The target is a DUF4189 domain-containing protein from Hyphomicrobium sp., possibly a single domain of it. Its site is a largely helical surface where nonpolar side chains lie among charged and polar ones.

Target sequence: MGHAQSLLPAKEAGARYGQALGAIEICIGSKLTAKAEELKSTYSDSNAETFTTEAAKVFQAWAAVKNCNRAKDPNQCKIIMDKSCTAAFAEIGPTGTAYPGLLEPPQNERDPASQSP

Starting minibinder: MLKGFAKGIMGFLRQVRASTDDPEIRRELDRYLEQMSRYYKNGDDDEEFVDIVVAVLQLILRA

Backbone model:
Amino acid sequence: MGHAQSLLPAKEAGARYGQALGAIEICIGSKLTAKAEELKSTYSDSNAETFTTEAAKVFQAWAAVKNCNRAKDPNQCKIIMDKSCTAAFAEIGPTGTAYPGLLEPPQNERDPASQSP
Amino acid sequence: MLKGFAKGIMGFLRQVRASTDDPEIRRELDRYLEQMSRYYKNGDDDEEFVDIVVAVLQLILRA
């Protein structure tokens, strides 16, 4: 339907941005991409409000998951976080099925990939 | 073990349910709330609870 950079409805885009924000809180070493920052700046007026509201709701879901107390339940909290990270990357990672390229993996940074200290 | 964590997630899910108009999503939320309520009361089957938490993150994207 759309081109490579089709415009999502503000609510859907907000959900994916919130997912990216949540993922970088839990998925150690992951980072938002420039594409995610551009996605945020795409929407204006009432669409910006819709985007922001939805992003906050999805981010709050991730914040609730992050509250898993690893000191008390280290194995279960780790499994929850690992599975949540895997699911997020499957959808918004470099080859994500929902909106690729919002989340950068913890491996090498792409910019200094050839040589790193 | 994870009772406080489960209670926190249940509270959040109730907030989302209150703000969601889609009846199918509200039904799914009710189902997950019921499952989490059982975990909160009984405290068994940690593997099932882990899967519910992950599924909840996916549901919220559609709510």
């Amino acid at each position: 339907m759309g081109h490579a950079q089709s415009l999502l409805p503000a609510k859907e885009a907000g959900a994916r941005y919130g997912q990216a924000l949540g993922a970088i809180e839990i998925c150690i070493g992951s980072k938002l991409t420039a594409k995610a920052e551009e996605l945020k700046s795409t929407y204006s007026d009432s669409n910006a409000e819709t985007f922001t509201t939805e992003a906050a709701k999805v981010f709050q879901a991730w914040a609730a998951v992050k509250n898993c107390n690893r000191a008390k339940d280290p194995n279960q909290c780790k499994i929850i976080m690992d599975k949540s990270c895997t699911a997020a990357f499957a959808e918004i990672g470099p080859t994500g099925t929902a909106y690729p390229g919002l989340l950068e993996p913890p491996q090498n940074e792409r910019d200094p990939a050839s040589q790193s200290p | 073990m994870l009772k406080g964590f489960a209670k926190g997630i249940m509270g959040f899910l109730r907030q989302v349910r209150a703000s969601t108009d889609d009846p199918e999503i509200r039904r799914e939320l009710d189902r997950y709330l019921e499952q989490m309520s059982r975990y909160y009361k009984n405290g068994d089957d940690d593997e099932e609870f882990v899967d519910i938490v992950v599924a909840v993150l996916q549901l919220i994207l559609r709510a």

All structures and binding effects here are model predictions, so experiments might tell a different story.

The binder meets the site with two helices. Helix 1 presents L2, F5, I9 and F12 to the target stretch from Q60 to I80. Helix 3 lays V50, V53, V54, L57, I60 and L61 across the site, while its D51 forms a salt bridge with target K83 and its Q58 hydrogen-bonds to target E91. Each variant is built on, and compared with, the best design so far, called the template.

The variant with F5I, F12L and V16A shows a large predicted loss in affinity. All three edits shrink side chains on helix 1. In the template, F5 lies against target V65, N67, C68 and I80, F12 covers target Q60 and A61, and V16 grazes target K57. The variant cannot be placed reliably on the target, and no single edit can be blamed.

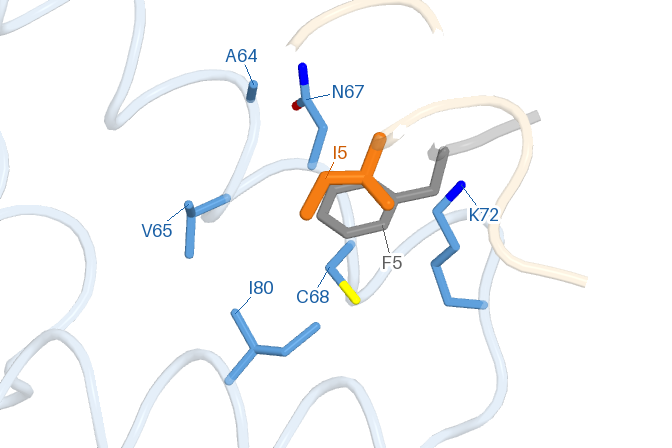
F5I, with the old side chain in gray, the new one in orange, and target residues including V65, N67, C68 and I80 in blue. Only one of the repeated predictions is pictured each time, with dashes for its possible hydrogen bonds; the discussion ignores those that don't recur across predictions.

As a result of F5L alone, predicted affinity increases. Leucine keeps the contacts with target V65 and C68 and gives up those with N67 and I80. Touching more residues is therefore not always better: a smaller, flexible side chain may fit this spot more comfortably than a rigid ring. F5L enters the template.

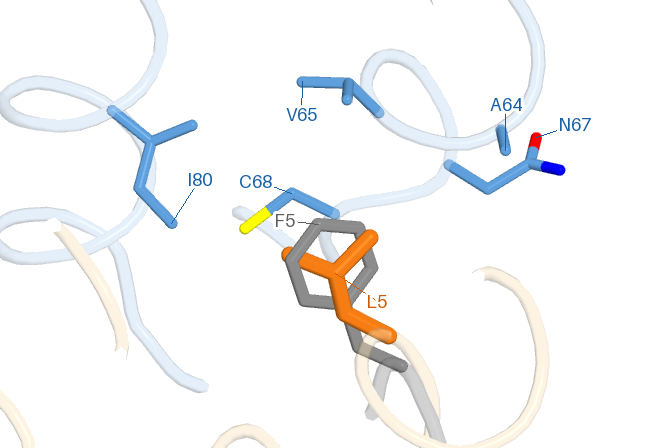
F5L beside target A64, V65, N67, C68 and I80.

Modelled engagement of the target by the variant with F12I, S19R and L61I wanes. I12 still meets target Q60 and A61, and R19, on helix 1, brushes target T53 where serine made no lasting contact. I61 keeps target Q19 and V58 but loses A15. Elsewhere, the backbone of binder I60 gains a hydrogen bond to target K57, and binder V53 leaves target V65. This variant alone cannot separate the three effects.

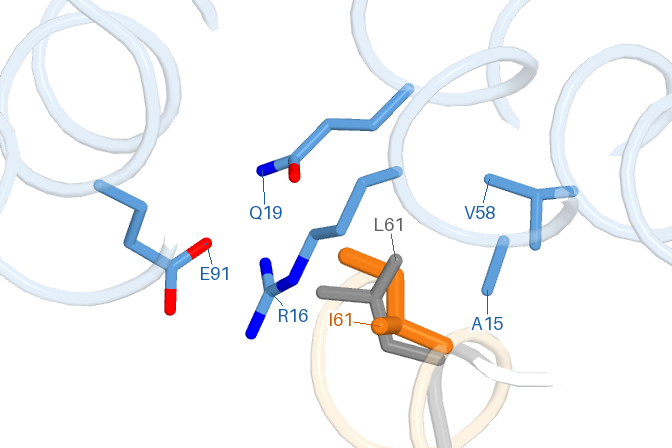
L61I among target A15, R16, Q19, V58 and E91.

The binder bearing only F12I is predicted to hold the target less well than the template does. Isoleucine reaches the same target residues, Q60 and A61, but binder V53 loses target V65 and binder I60 loses target A61, while binder L5 picks up target A64. The broad ring may cover this patch in a way that keeps helix 3 seated too. F12I could thus account for the previous loss.

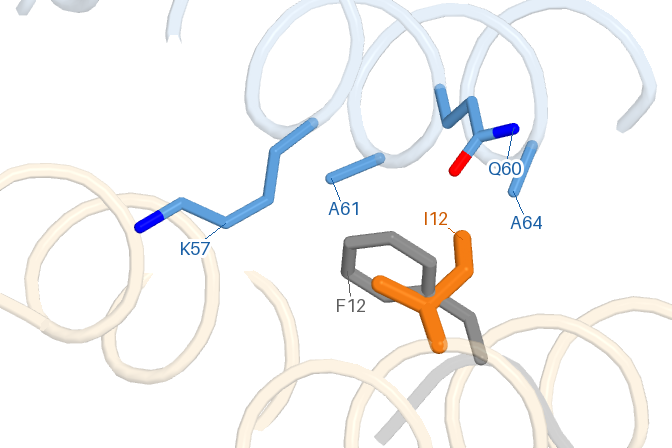
F12I near target K57, Q60, A61 and A64.

From what the model says, D46L likely has little effect on binding. This helix 3 position rests against target Q76 whether it is charged or nonpolar, and binder F49 gains a contact with target I80. The aspartate's charge seems dispensable, but the template stays as it is.

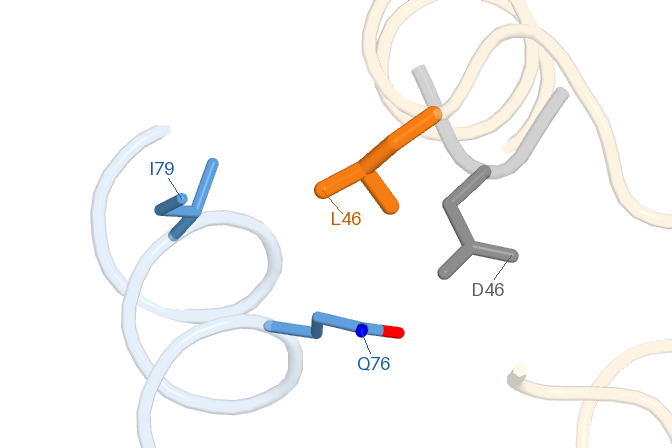
D46L beside target Q76 and I79.

Against the target, the L5V variant is predicted to perform far worse than the template. Valine retains target C68 but no longer reaches V65, which binder V53 also loses. A new contact between binder I9 and target A64 does not compensate. Position 5 appears to have a preferred size, with phenylalanine rather bulky and valine too short.

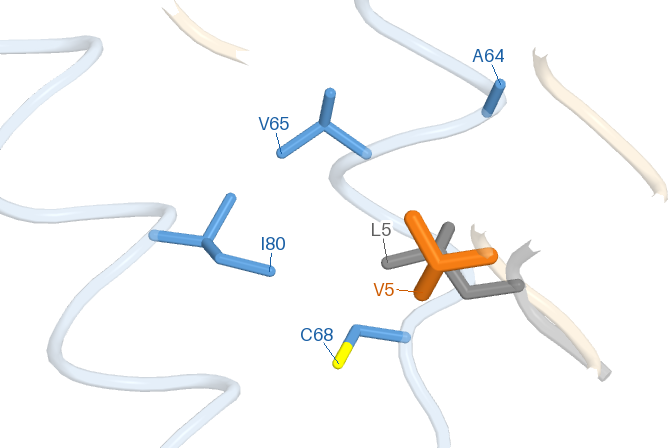
L5V facing target A64, V65, C68 and I80.

The variant with L5V, L57V and I60D shows a steep computed drop in affinity and has no dependable bound structure. In the template, L57 sits against target A61, W62 and V65, and I60 against target K57, V58 and A61. Shortening one and charging the other could weaken nonpolar packing along helix 3, but L5V is already very costly alone, so their share is unknown.

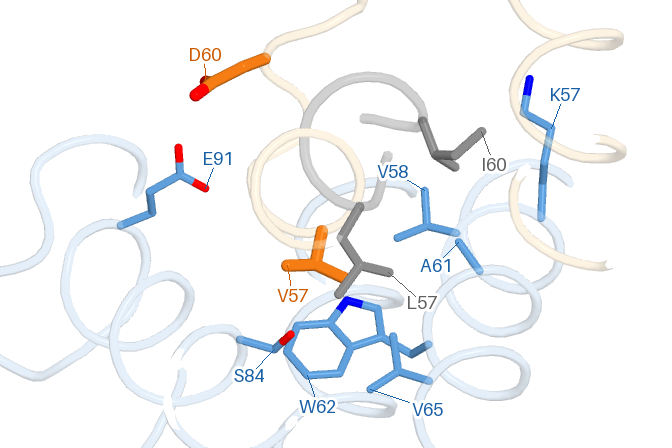
L57V and I60D, with target K57, V58, A61, W62 and V65 among the residues drawn.

As a result of D44G, D46L and I60V together, predicted affinity rises. Position 44 lies in a loop and makes no sustained target contact with either residue. L46 stays against target Q76, binder F49 again gains target I80, and V60 keeps isoleucine's partners, target K57, V58 and A61. Since D46L alone changes little, the gain may come from a more flexible loop, a snugger fit at 60, or the combination; the contacts do not settle it. All three edits enter the template.

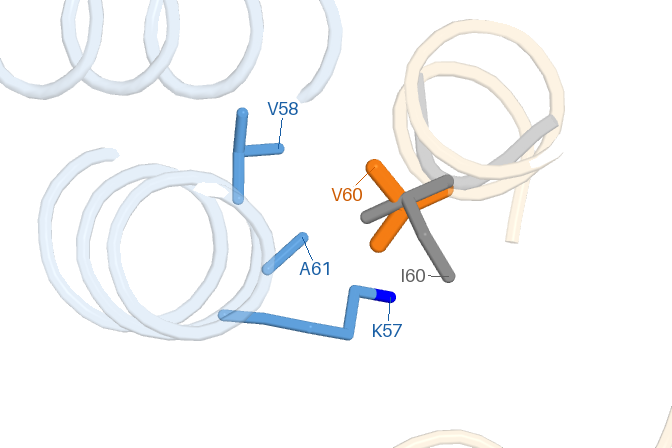
I60V against target K57, V58 and A61.

Modelled engagement by the S19R variant persists about unchanged. Serine stands clear of the target, and the longer arginine only skims target K57 and Q60. The backbone hydrogen bond to target K57 shifts from binder A63 to V60, and binder V53 gains target I80. Position 19 seems too peripheral to matter much, and the edit is not kept.

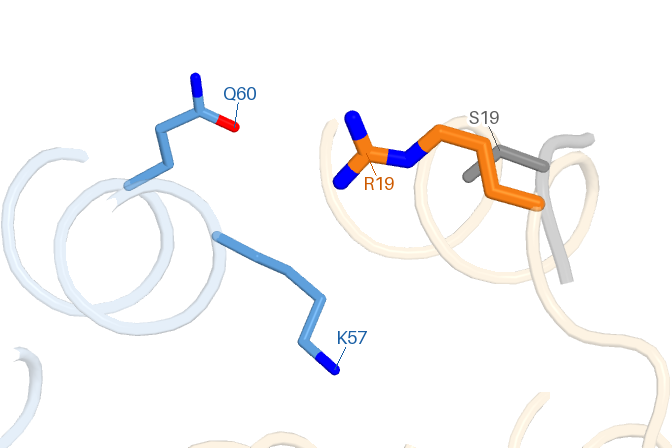
S19R near target K57 and Q60.

The binder bearing L61I is expected to hold the target about as well as the template does. Here isoleucine preserves all of leucine's contacts, with target A15, Q19 and V58, and binder V53 adds target I80. This end of helix 3 apparently accepts either branching pattern. The template retains leucine.

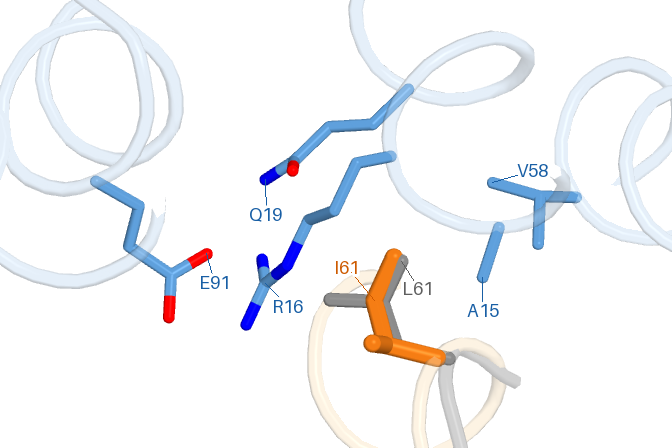
L61I alongside target A15, R16, Q19, V58 and E91.

From what the model says, L2I, D51P and A63R together likely diminish binding sharply. In the template, L2 nestles against target D73, Q76 and I80, D51 no longer has a lasting partner, and A63, in the terminal loop, hydrogen-bonds through its backbone to target K57. No trustworthy complex emerges for the variant. Proline lacks the amide hydrogen a helix relies on and may distort helix 3, though the other edits could contribute.

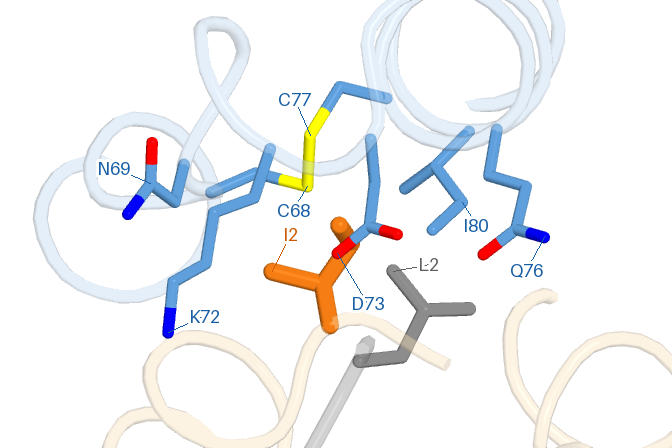
L2I, laid onto the template's pose, near target C68, D73, Q76 and I80.

Against the target, the variant with L2S, L5I and A63Y is predicted to perform much worse than the template, and its placement is uncertain. Serine removes most of the nonpolar surface that L2 offers target I80, isoleucine changes the shape presented to target V65 and C68, and tyrosine adds bulk near target K57. Disturbing both leucines may loosen the start of helix 1, but the edits are not isolated.

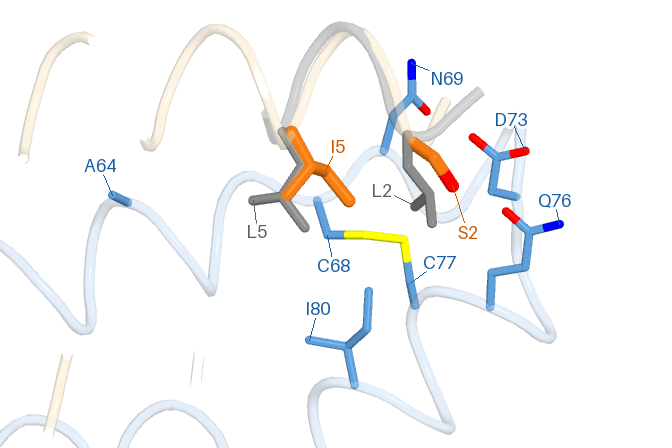
L5I and L2S, laid onto the template's pose, near target A64, C68, D73, Q76 and I80.

The variant with F12V, L57V and A63D shows a large predicted loss in affinity, without a reliable binding arrangement. F12 and L57 flank target A61 from different helices, so shrinking both plausibly leaves a gap. Aspartate at 63 might be expected to suit target K57, yet any such benefit fails to rescue the variant.

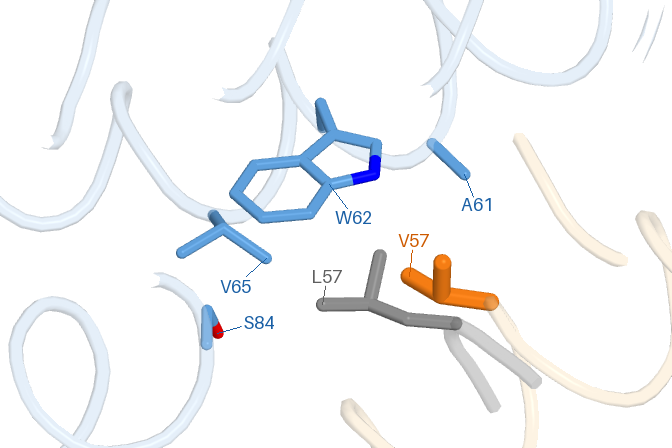
L57V facing target A61, W62, V65 and S84.

As a result of F12L, F49Y and L57I, predicted affinity falls steeply, and the model finds no convincing complex. The edits look conservative, but they remove the ring over target Q60 and A61, add a hydroxyl near target I80, and reshape the side chain against target W62 and V65. Shape may matter as much as nonpolar character, although the individual costs remain unknown.

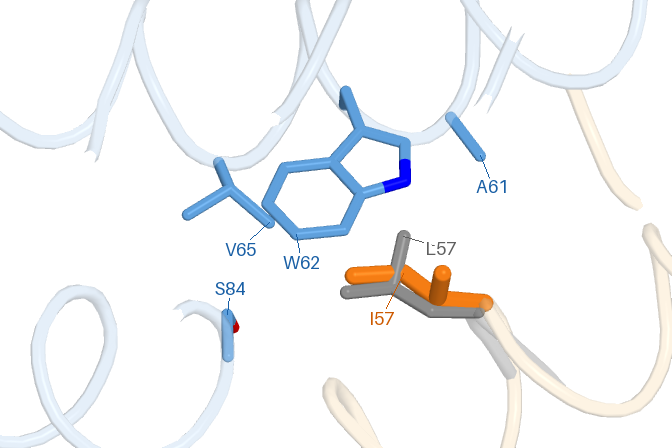
L57I beside target A61, W62, V65 and S84.

Modelled engagement by the V50T variant stays about level. Threonine has nearly valine's shape and keeps its contacts with target I80 and K83, while binder V53 gains target I80. The hydroxyl is probably tolerated because this spot borders a lysine and may be partly exposed to water. Valine stays in the template.

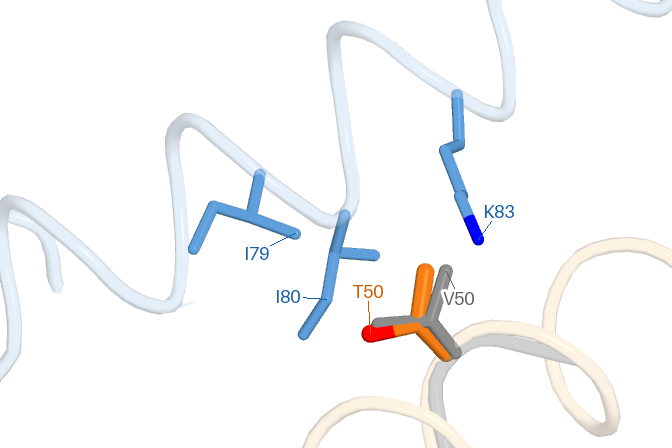
V50T next to target I79, I80 and K83.

The binder bearing L2Y is predicted to hold the target far more weakly than the template does. Tyrosine keeps only target Q76, losing D73 and I80, and binder L5 slips off target V65. The ring is probably too bulky for leucine's niche and displaces the start of helix 1.

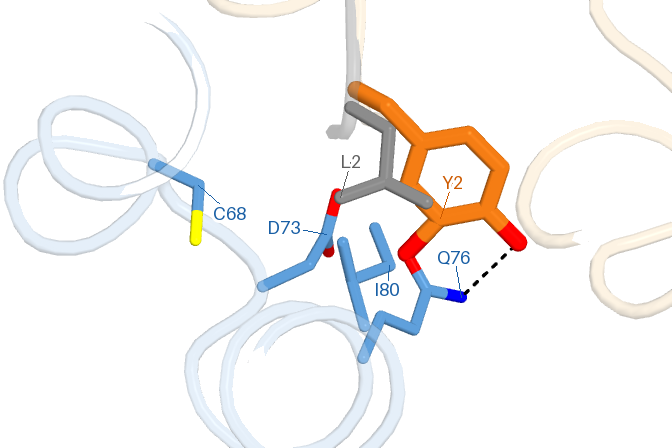
L2Y among target C68, D73, Q76 and I80.

From what the model says, D51W likely leaves binding much as it is. Neither aspartate nor tryptophan maintains a target contact here, although binder V53 gains target I80. A large nonpolar side chain seems to add little when it has nothing to lie against, and the edit is not kept.

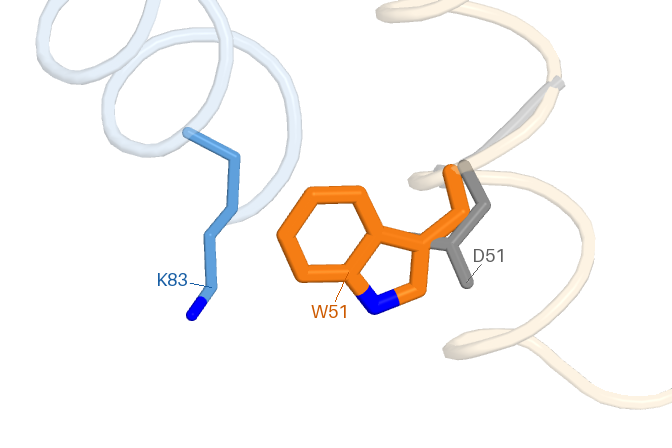
D51W near target K83.

The best design overall carries F5L, D44G, D46L and I60V. It is predicted to bind far better than the starting minibinder, with a confidently modelled interface.

Final sequence: MLKGLAKGIMGFLRQVRASTDDPEIRRELDRYLEQMSRYYKNGGDLEEFVDIVVAVLQLVLRA

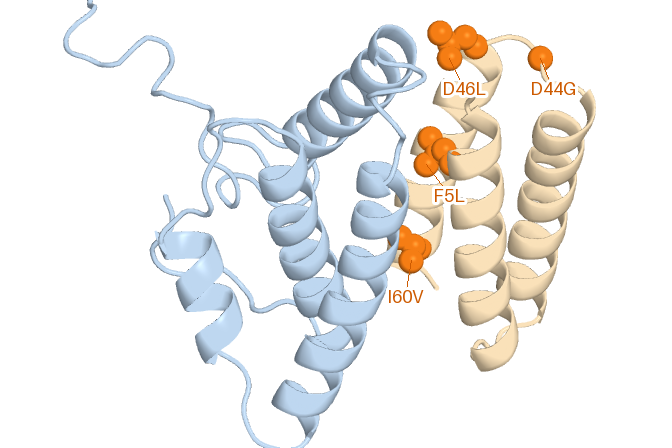
The final complex, with the target in pale blue, the binder in pale orange, and side chains that differ from the start as orange spheres.

For this target, the predictions favor closely fitted nonpolar side chains on two helices. On binder helix 1, they favor leucine at 2 against target D73, Q76 and I80, leucine at 5 against target V65 and C68, and phenylalanine at 12 over target Q60 and A61. On helix 3, the best design sets F49 against target I80, V53 against target V65, V54 against target K83, and V60 against target K57, V58 and A61. Binder L57, against target A61, W62 and V65, is worth preserving, though it is only ever changed alongside other edits.

There is latitude at binder positions 19 and 51, while 46 accepts aspartate or leucine, 50 valine or threonine, and 61 leucine or isoleucine. The starting salt bridge to target K83 appears unnecessary. The predictions argue against tyrosine at 2, valine at 5 and isoleucine at 12, and, less specifically, against proline within helix 3 or reshaping several central contacts at once.